Engineer: How does a small helical binder grip a surface crowded with charges? This site mixes acidic and basic side chains, on strands and loops, with an exposed leucine among them. The target is a C2 domain-containing protein from Streblomastix strix, possibly just one domain of it, and the binder has 84 residues.

Target sequence: MSYAGQVYITVIKCSNVKNTDATGKADPYVKLTLGKTSKETKHQKNNLNPTYNEQFIFQYEPSSNTRVLTLELYDDDTLRKDTLIGTIQLAFEEYLNKKQKKVLPFSSAKGEHVGDGEFEILYDAPTAPKSSGKAAAPAPKGSGKAAPAPKKSGHK

Starting binder: SQQELKKVEQEIKDFMSKLKDEIDAMENLSKAEQRRKFKKILRRNKRFFRRLIRKHPKYARLLLRYYNLNKSKLKRRYRVMQQQ

In silico complex, binder last:
Amino acid sequence: MSYAGQVYITVIKCSNVKNTDATGKADPYVKLTLGKTSKETKHQKNNLNPTYNEQFIFQYEPSSNTRVLTLELYDDDTLRKDTLIGTIQLAFEEYLNKKQKKVLPFSSAKGEHVGDGEFEILYDAPTAPKSSGKAAAPAPKGSGKAAPAPKKSGHK
Amino acid sequence: SQQELKKVEQEIKDFMSKLKDEIDAMENLSKAEQRRKFKKILRRNKRFFRRLIRKHPKYARLLLRYYNLNKSKLKRRYRVMQQQ
């Protein structure tokens, strides 16, 4: 199911960020990527439990073939490349016209839990059929729903 | 000496922190003013590292690595600031 719209995500905070630097100066930020578009939070200085409260808006077109918002937790460093601490792959389709607040685990490349992120997510697609308040059912959709938006076959 | 290198590295950290703050502070300026100020930041960064290399020629290779890394980070931070 894929409809043109906007993905709203607020990065509220991160918690218990694993310190990857022996000096004890982690400056964490979250890089958000949808397709070819990337945005990032401000960088918090020396804080393993940073609060951001920053909202980001991504445009989504069904032709993009991108159904996942990638959230990467980095440690900002001056004298070396920033260190990727961990990643969340967020399938935003489940937030279709349904704003939700979630706490999600960041995982390292080795699969280790390296912190948590608290987010508020909404996939706002006004041309999607109205199915709020019910579990996503197989087609067909019930009466009283908006006309289905056009979608590309074979994309999910 | 190691104390000389640590002093130089701290100077770089302090300078980069200042430049990053200046980029963040542009957020509410016009696009034209942002471009003008960012060009100035890049020139100041180049002059800063050129001065450091002249003063510490035995660390020239390392300082060039720091320059290239920091230039790339400044460009990225500027692009991210513009996309918000």
């Amino acid at each position: 199911m894929s409809y043109a719209g906007q993905v709203y995500i607020t990065v509220i905070k991160c918690s218990n960020v694993k310190n990857t630097d022996a000096t004890g100066k982690a400056d964490p930020y979250v890089k958000l990527t949808l397709g070819k578009t990337s945005k990032e939070t401000k960088h918090q200085k020396n804080n393993l439990n940073p609060t951001y409260n920053e909202q980001f808006i991504f445009q989504y077109e069904p032709s993009s073939n991108t159904r996942v918002l990638t959230l990467e937790l980095y440690d900002d460093d001056t004298l070396r490349k920033d260190t990727l601490i961990g990643t969340i792959q967020l399938a935003f389709e489940e937030y279709l016209n349904k704003k939700q607040k979630k706490v999600l685990p960041f995982s390292s490349a080795k699969g280790e839990h390296v912190g948590d992120g608290e987010f508020e997510i909404l996939y706002d697609a006004p041309t999607a059929p109205k199915s709020s308040g019910k579990a996503a059912a197989p087609a067909p959709k019930g009466s009283g729903k908006a006309a289905p938006a056009p979608k590309k076959s074979g994309h999910k | 000496s190691q104390q000389e290198l640590k002093k130089v590295e701290q100077e770089i950290k302090d300078f980069m922190s200042k430049l990053k703050d200046e980029i963040d502070a542009m957020e509410n300026l016009s696009k034209a003013e942002q471009r003008r100020k960012f060009k100035k930041i890049l020139r100041r960064n180049k002059r800063f590292f050129r001065r450091l290399i002249r003063k510490h020629p035995k660390y020239a290779r390392l300082l060039l690595r720091y320059y290239n890394l920091n230039k790339s980070k400044l460009k990225r931070r500027y692009r991210v600031m513009q996309q918000q």

Analyst: Binder helices 1 and 3 face the site, and both meet the target loop running from D76 to D82. All structures and binding effects here are model predictions, not experimental findings.

Engineer: The first trial is R77L, in helix 3, where the arginine only grazes target H43 and D76. What happens?

Analyst: It scores far below the starting design, and no reliable bound arrangement emerges. A positive charge near target D76 may matter more than those faint contacts suggest.

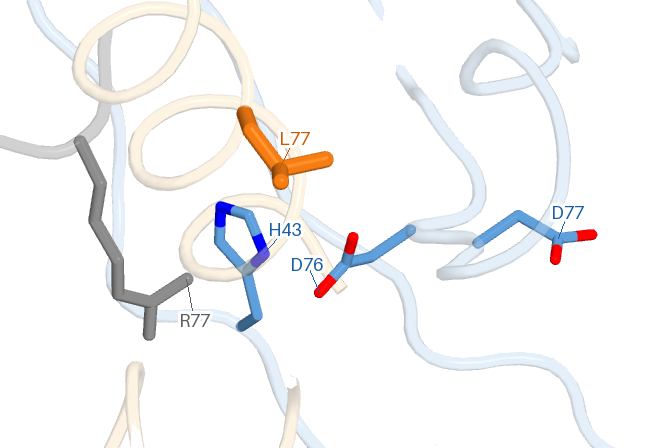
R77L, overlaid on the starting pose near target H43, D76 and D77, with the old side chain gray, the new one orange and target residues blue. These views use one predicted model apiece and draw its polar contacts as dashes; only those that persist from model to model count as bonds in the text.

Engineer: Its neighbor R76 hydrogen-bonds to target Y29 and forms a salt bridge with D82. What about R76G?

Analyst: That ranks lower than the start. Glycine has no side chain to supply those interactions, and its flexibility may also weaken the helix.

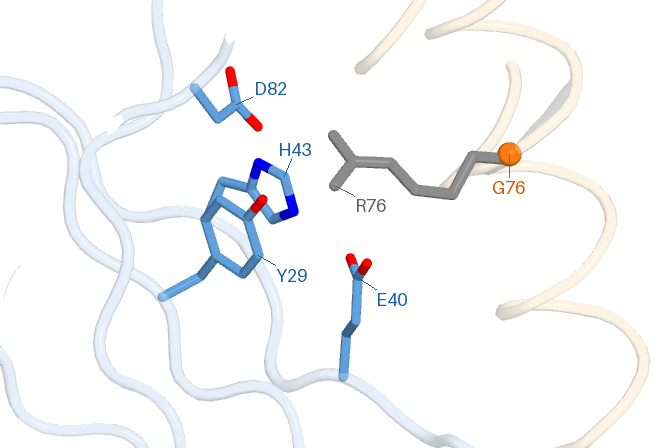
R76G with target Y29, E40, H43 and D82.

Engineer: In helix 1, D24 has no lasting contact with the target. How does D24Y fare?

Analyst: It comes out ahead in the prediction and becomes the running best. The tyrosine lies against target K42 and H43 and hydrogen-bonds to both the backbone and side chain of H43. Binder K20 also settles against H43, and R76 gains a salt bridge to target D76. A large ring with a polar tip probably reaches surface that aspartate leaves unused.

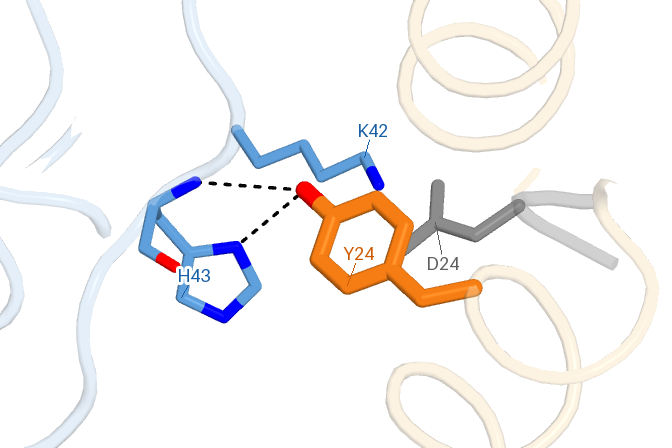
D24Y with target K42 and H43.

Engineer: With that tyrosine resting on target K42 and H43, what does Y24T do?

Analyst: The replacement is predicted to be harmful. Threonine makes no persistent contact, binder K20 leaves target H43, and binder N70 loses its contacts with target T78. A hydroxyl on so short a side chain apparently cannot span the gap.

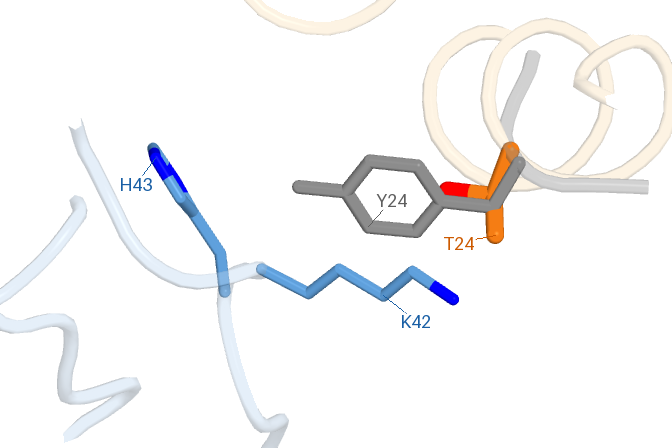
Y24T with target K42 and H43.

Engineer: Earlier in helix 1, E9 sits against target L79. And E9V?

Analyst: It scores below the running best. Valine still touches L79, but binder Y24 loses its bond to the H43 backbone, and N70 lets go of target T78. The local contact doesn't explain this, though valine's poor fit to helices could contribute.

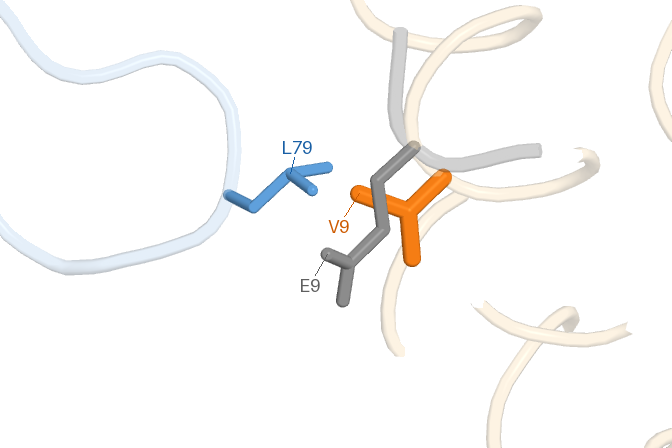
E9V with target L79.

Engineer: In the running best, R77 touches target Y29, touches and hydrogen-bonds to H43, and forms salt bridges with E40 and D76. What comes of R77K?

Analyst: It ranks higher, so K77 is carried forward with Y24. Lysine keeps only the salt bridge to D76, while binder Q84 gains contacts with target K39 and the E40 backbone. Other contacts disappear, so the gain is not obvious from the interface. Together with the leucine result, it suggests that positive charge matters here and that the slimmer lysine may fit more easily.

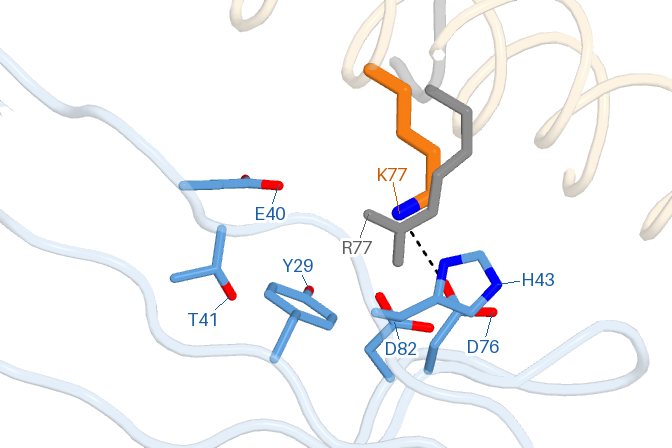
R77K with target Y29, E40, T41, H43, D76 and D82.

Engineer: Y24 still leans on target K42 and H43 and hydrogen-bonds to the histidine. How does Y24I compare?

Analyst: It falls far behind in the prediction. Isoleucine only brushes H43, binder K20 picks up target D27 and the Q44 backbone, and N70 loses target T78. Hydrophobic bulk alone seems a poor substitute for tyrosine's reach and hydrogen bonding.

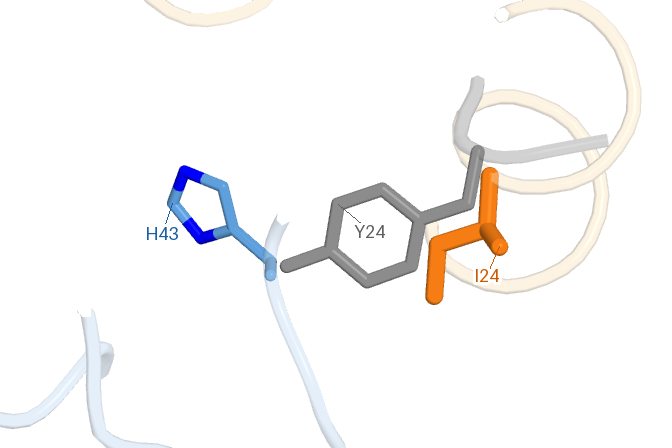
Y24I near target H43, with the earlier binder overlaid on the new pose.

Engineer: Binder I12, in helix 1, now makes only glancing contact with target T78 and L79. What about I12L?

Analyst: It scores far below the running best. Leucine does nestle against L79, and binder K73 gains a salt bridge to target D76, but N70 again loses T78. The contacts hardly explain so large a drop. The different branching may disturb how the helices sit around this loop.

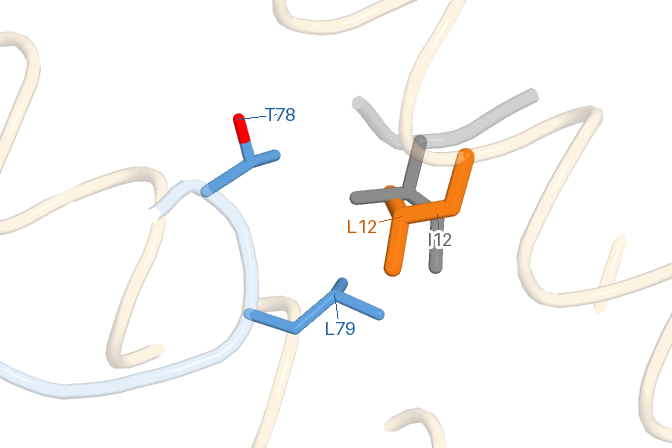
I12L with target T78 and L79.

Engineer: In helix 3, K73 hydrogen-bonds to the backbone of target D77 and R80 and pairs with D82. What does K73L give?

Analyst: A much lower ranking. Leucine just skims D77 and D82, and binder K13 and N70 both lose target T78. Backbone oxygens and a carboxylate suit a positively charged hydrogen-bond donor, so a hydrocarbon probably leaves them unsatisfied.

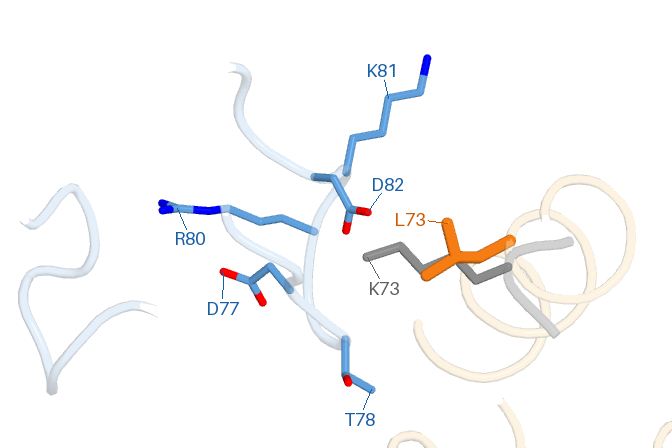
K73L with target D77, T78, R80, K81 and D82.

Engineer: Y24D restores the starting residue where tyrosine meets target K42 and H43, this time with K77 present. How does it do?

Analyst: It is predicted to be very harmful. Aspartate touches K42 but forms no salt bridge, and the contacts with H43 vanish, including that of binder K20. N70 also loses target T78. Every alternative tried here trails tyrosine, which points to the value of its length, ring and hydroxyl together.

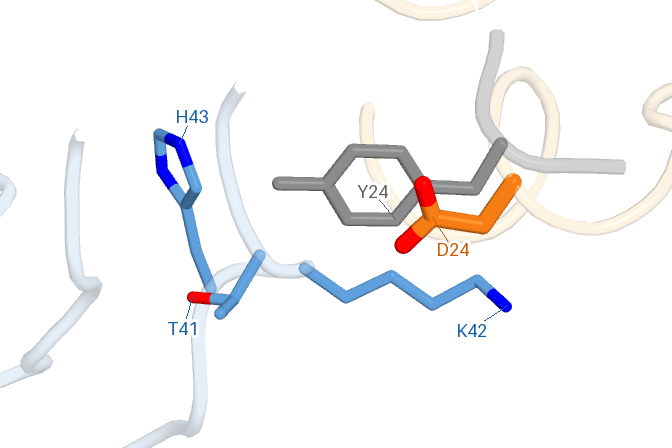
Y24D with target T41, K42 and H43.

Engineer: Near the end of helix 3, V80 rests on target K39 and E40. What happens with V80H?

Analyst: It scores above the running best, and H80 joins Y24 and K77. Histidine retains those contacts, extends to target S38 and hydrogen-bonds to its backbone, although binder Q84 slips off K39. A polar ring plausibly suits this strand because it can both cover surface and bond to exposed backbone.

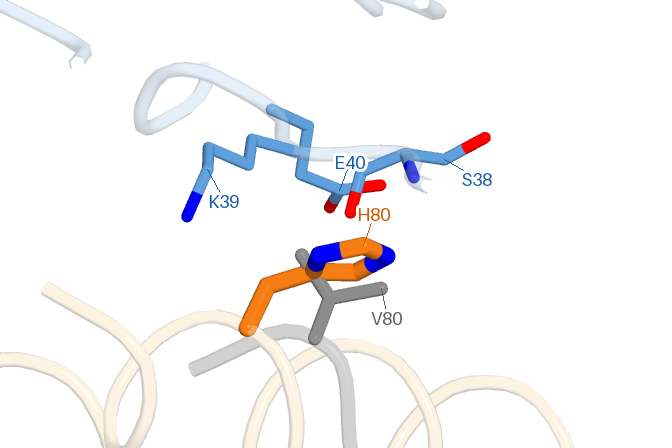
V80H with target S38, K39 and E40.

Engineer: E27, in the loop after helix 1, forms a salt bridge with target K42. And E27K?

Analyst: That comes out behind in the prediction. The new lysine finds no stable partner. Reversing the charge removes the salt bridge and probably adds repulsion from K42.

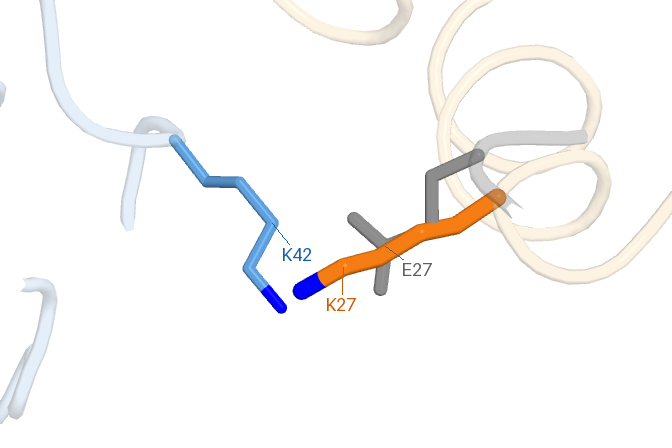
E27K with target K42.

Engineer: Back to K73, with its bonds to the backbone of target D77 and R80 and its salt bridge to D82. What about K73R?

Analyst: It ranks about level, so the running best keeps lysine. Arginine preserves those interactions, adds a bond to the T78 backbone and lies against D77 and T78. Binder K20 also gains bonds to that loop. The extra contacts bring no predicted advantage, suggesting that either positive side chain meets the main need.

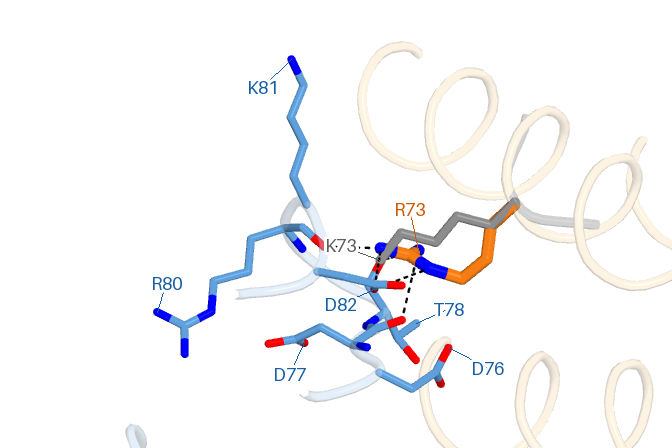
K73R with target D76, D77, T78, R80, K81 and D82.

Engineer: L29, a binder loop residue, makes no regular contact with the target. How does L29D fare?

Analyst: It is predicted to be harmless, with no clear gain, and is not kept. Aspartate also stays clear of the target, which probably explains the tolerance.

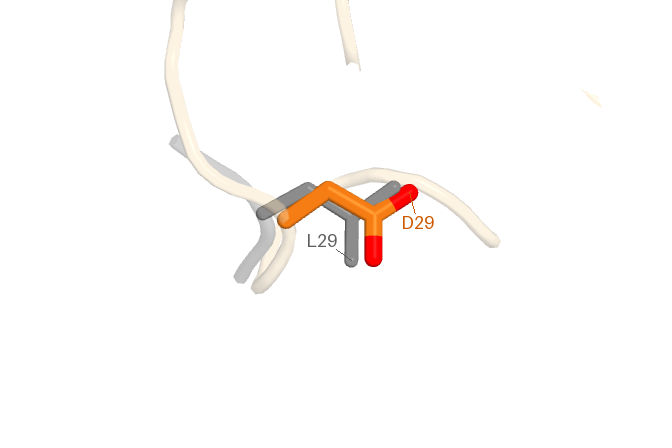
L29D, with no target residue close enough to be drawn.

Engineer: What if K73F puts a ring where lysine bonds to target D77, R80 and D82?

Analyst: It ranks far lower, and the prediction yields no dependable placement for the binder. Like leucine, phenylalanine lacks both the charge and the donor group that lysine and arginine share, and its bulk may crowd the loop.

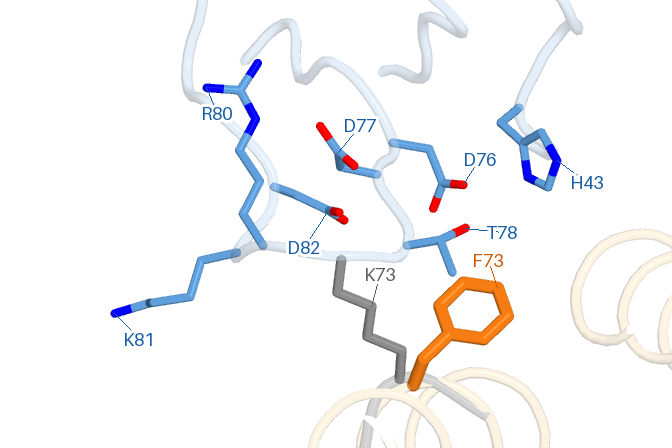
K73F, overlaid on the earlier pose near target H43, D76, D77, T78, R80, K81 and D82.

Engineer: Y66, in helix 3, lies against target L79. What does Y66I do?

Analyst: It scores about the same, and tyrosine stays. Isoleucine makes only light contact with T78 and L79, and binder L69 loses L79 as well. Close packing on this side of the leucine appears to be dispensable.

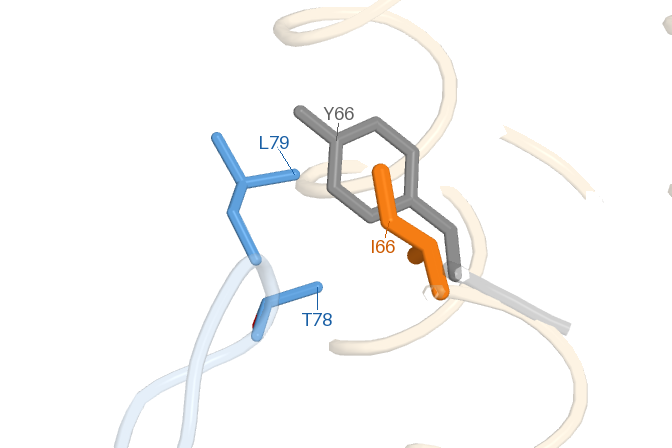
Y66I with target T78 and L79.

Engineer: Which design is best overall?

Analyst: The one carrying D24Y, R77K and V80H. It ranks far above the start, and its interface is predicted with confidence.

Final binder: SQQELKKVEQEIKDFMSKLKDEIYAMENLSKAEQRRKFKKILRRNKRFFRRLIRKHPKYARLLLRYYNLNKSKLKRKYRHMQQQ

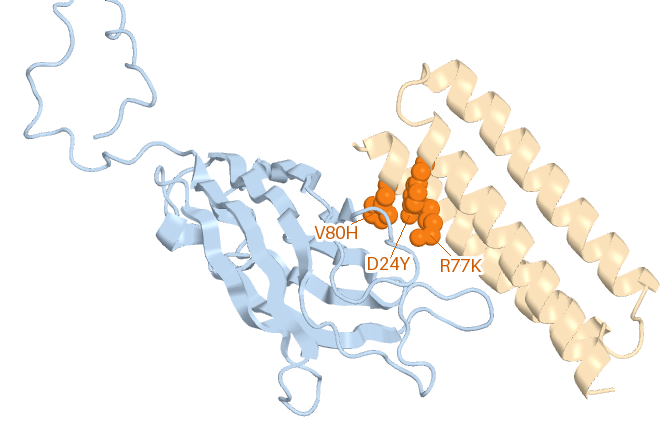
The final complex, with the target pale blue, the binder pale orange and side chains that differ from the start as orange spheres.

Engineer: So what does this target want from a binder?

Analyst: The predictions favor positive charges along helix 3, facing the acidic loop: lysine or arginine at 73, arginine at 76 and preferably lysine at 77. They favor rings that can hydrogen-bond, with tyrosine at 24 against target K42 and H43 and histidine at 80 along target S38 to E40. Glutamate at 27 complements target K42. Around target L79, they favor keeping binder E9 and I12, while 66 tolerates isoleucine and the more distant 29 tolerates aspartate.

They disfavor hydrophobic replacements at 73 and 77, glycine at 76, shorter side chains at 24 and lysine at 27. Extra contacts alone do not assure a better predicted design, and even a swap as mild as I12L can be costly.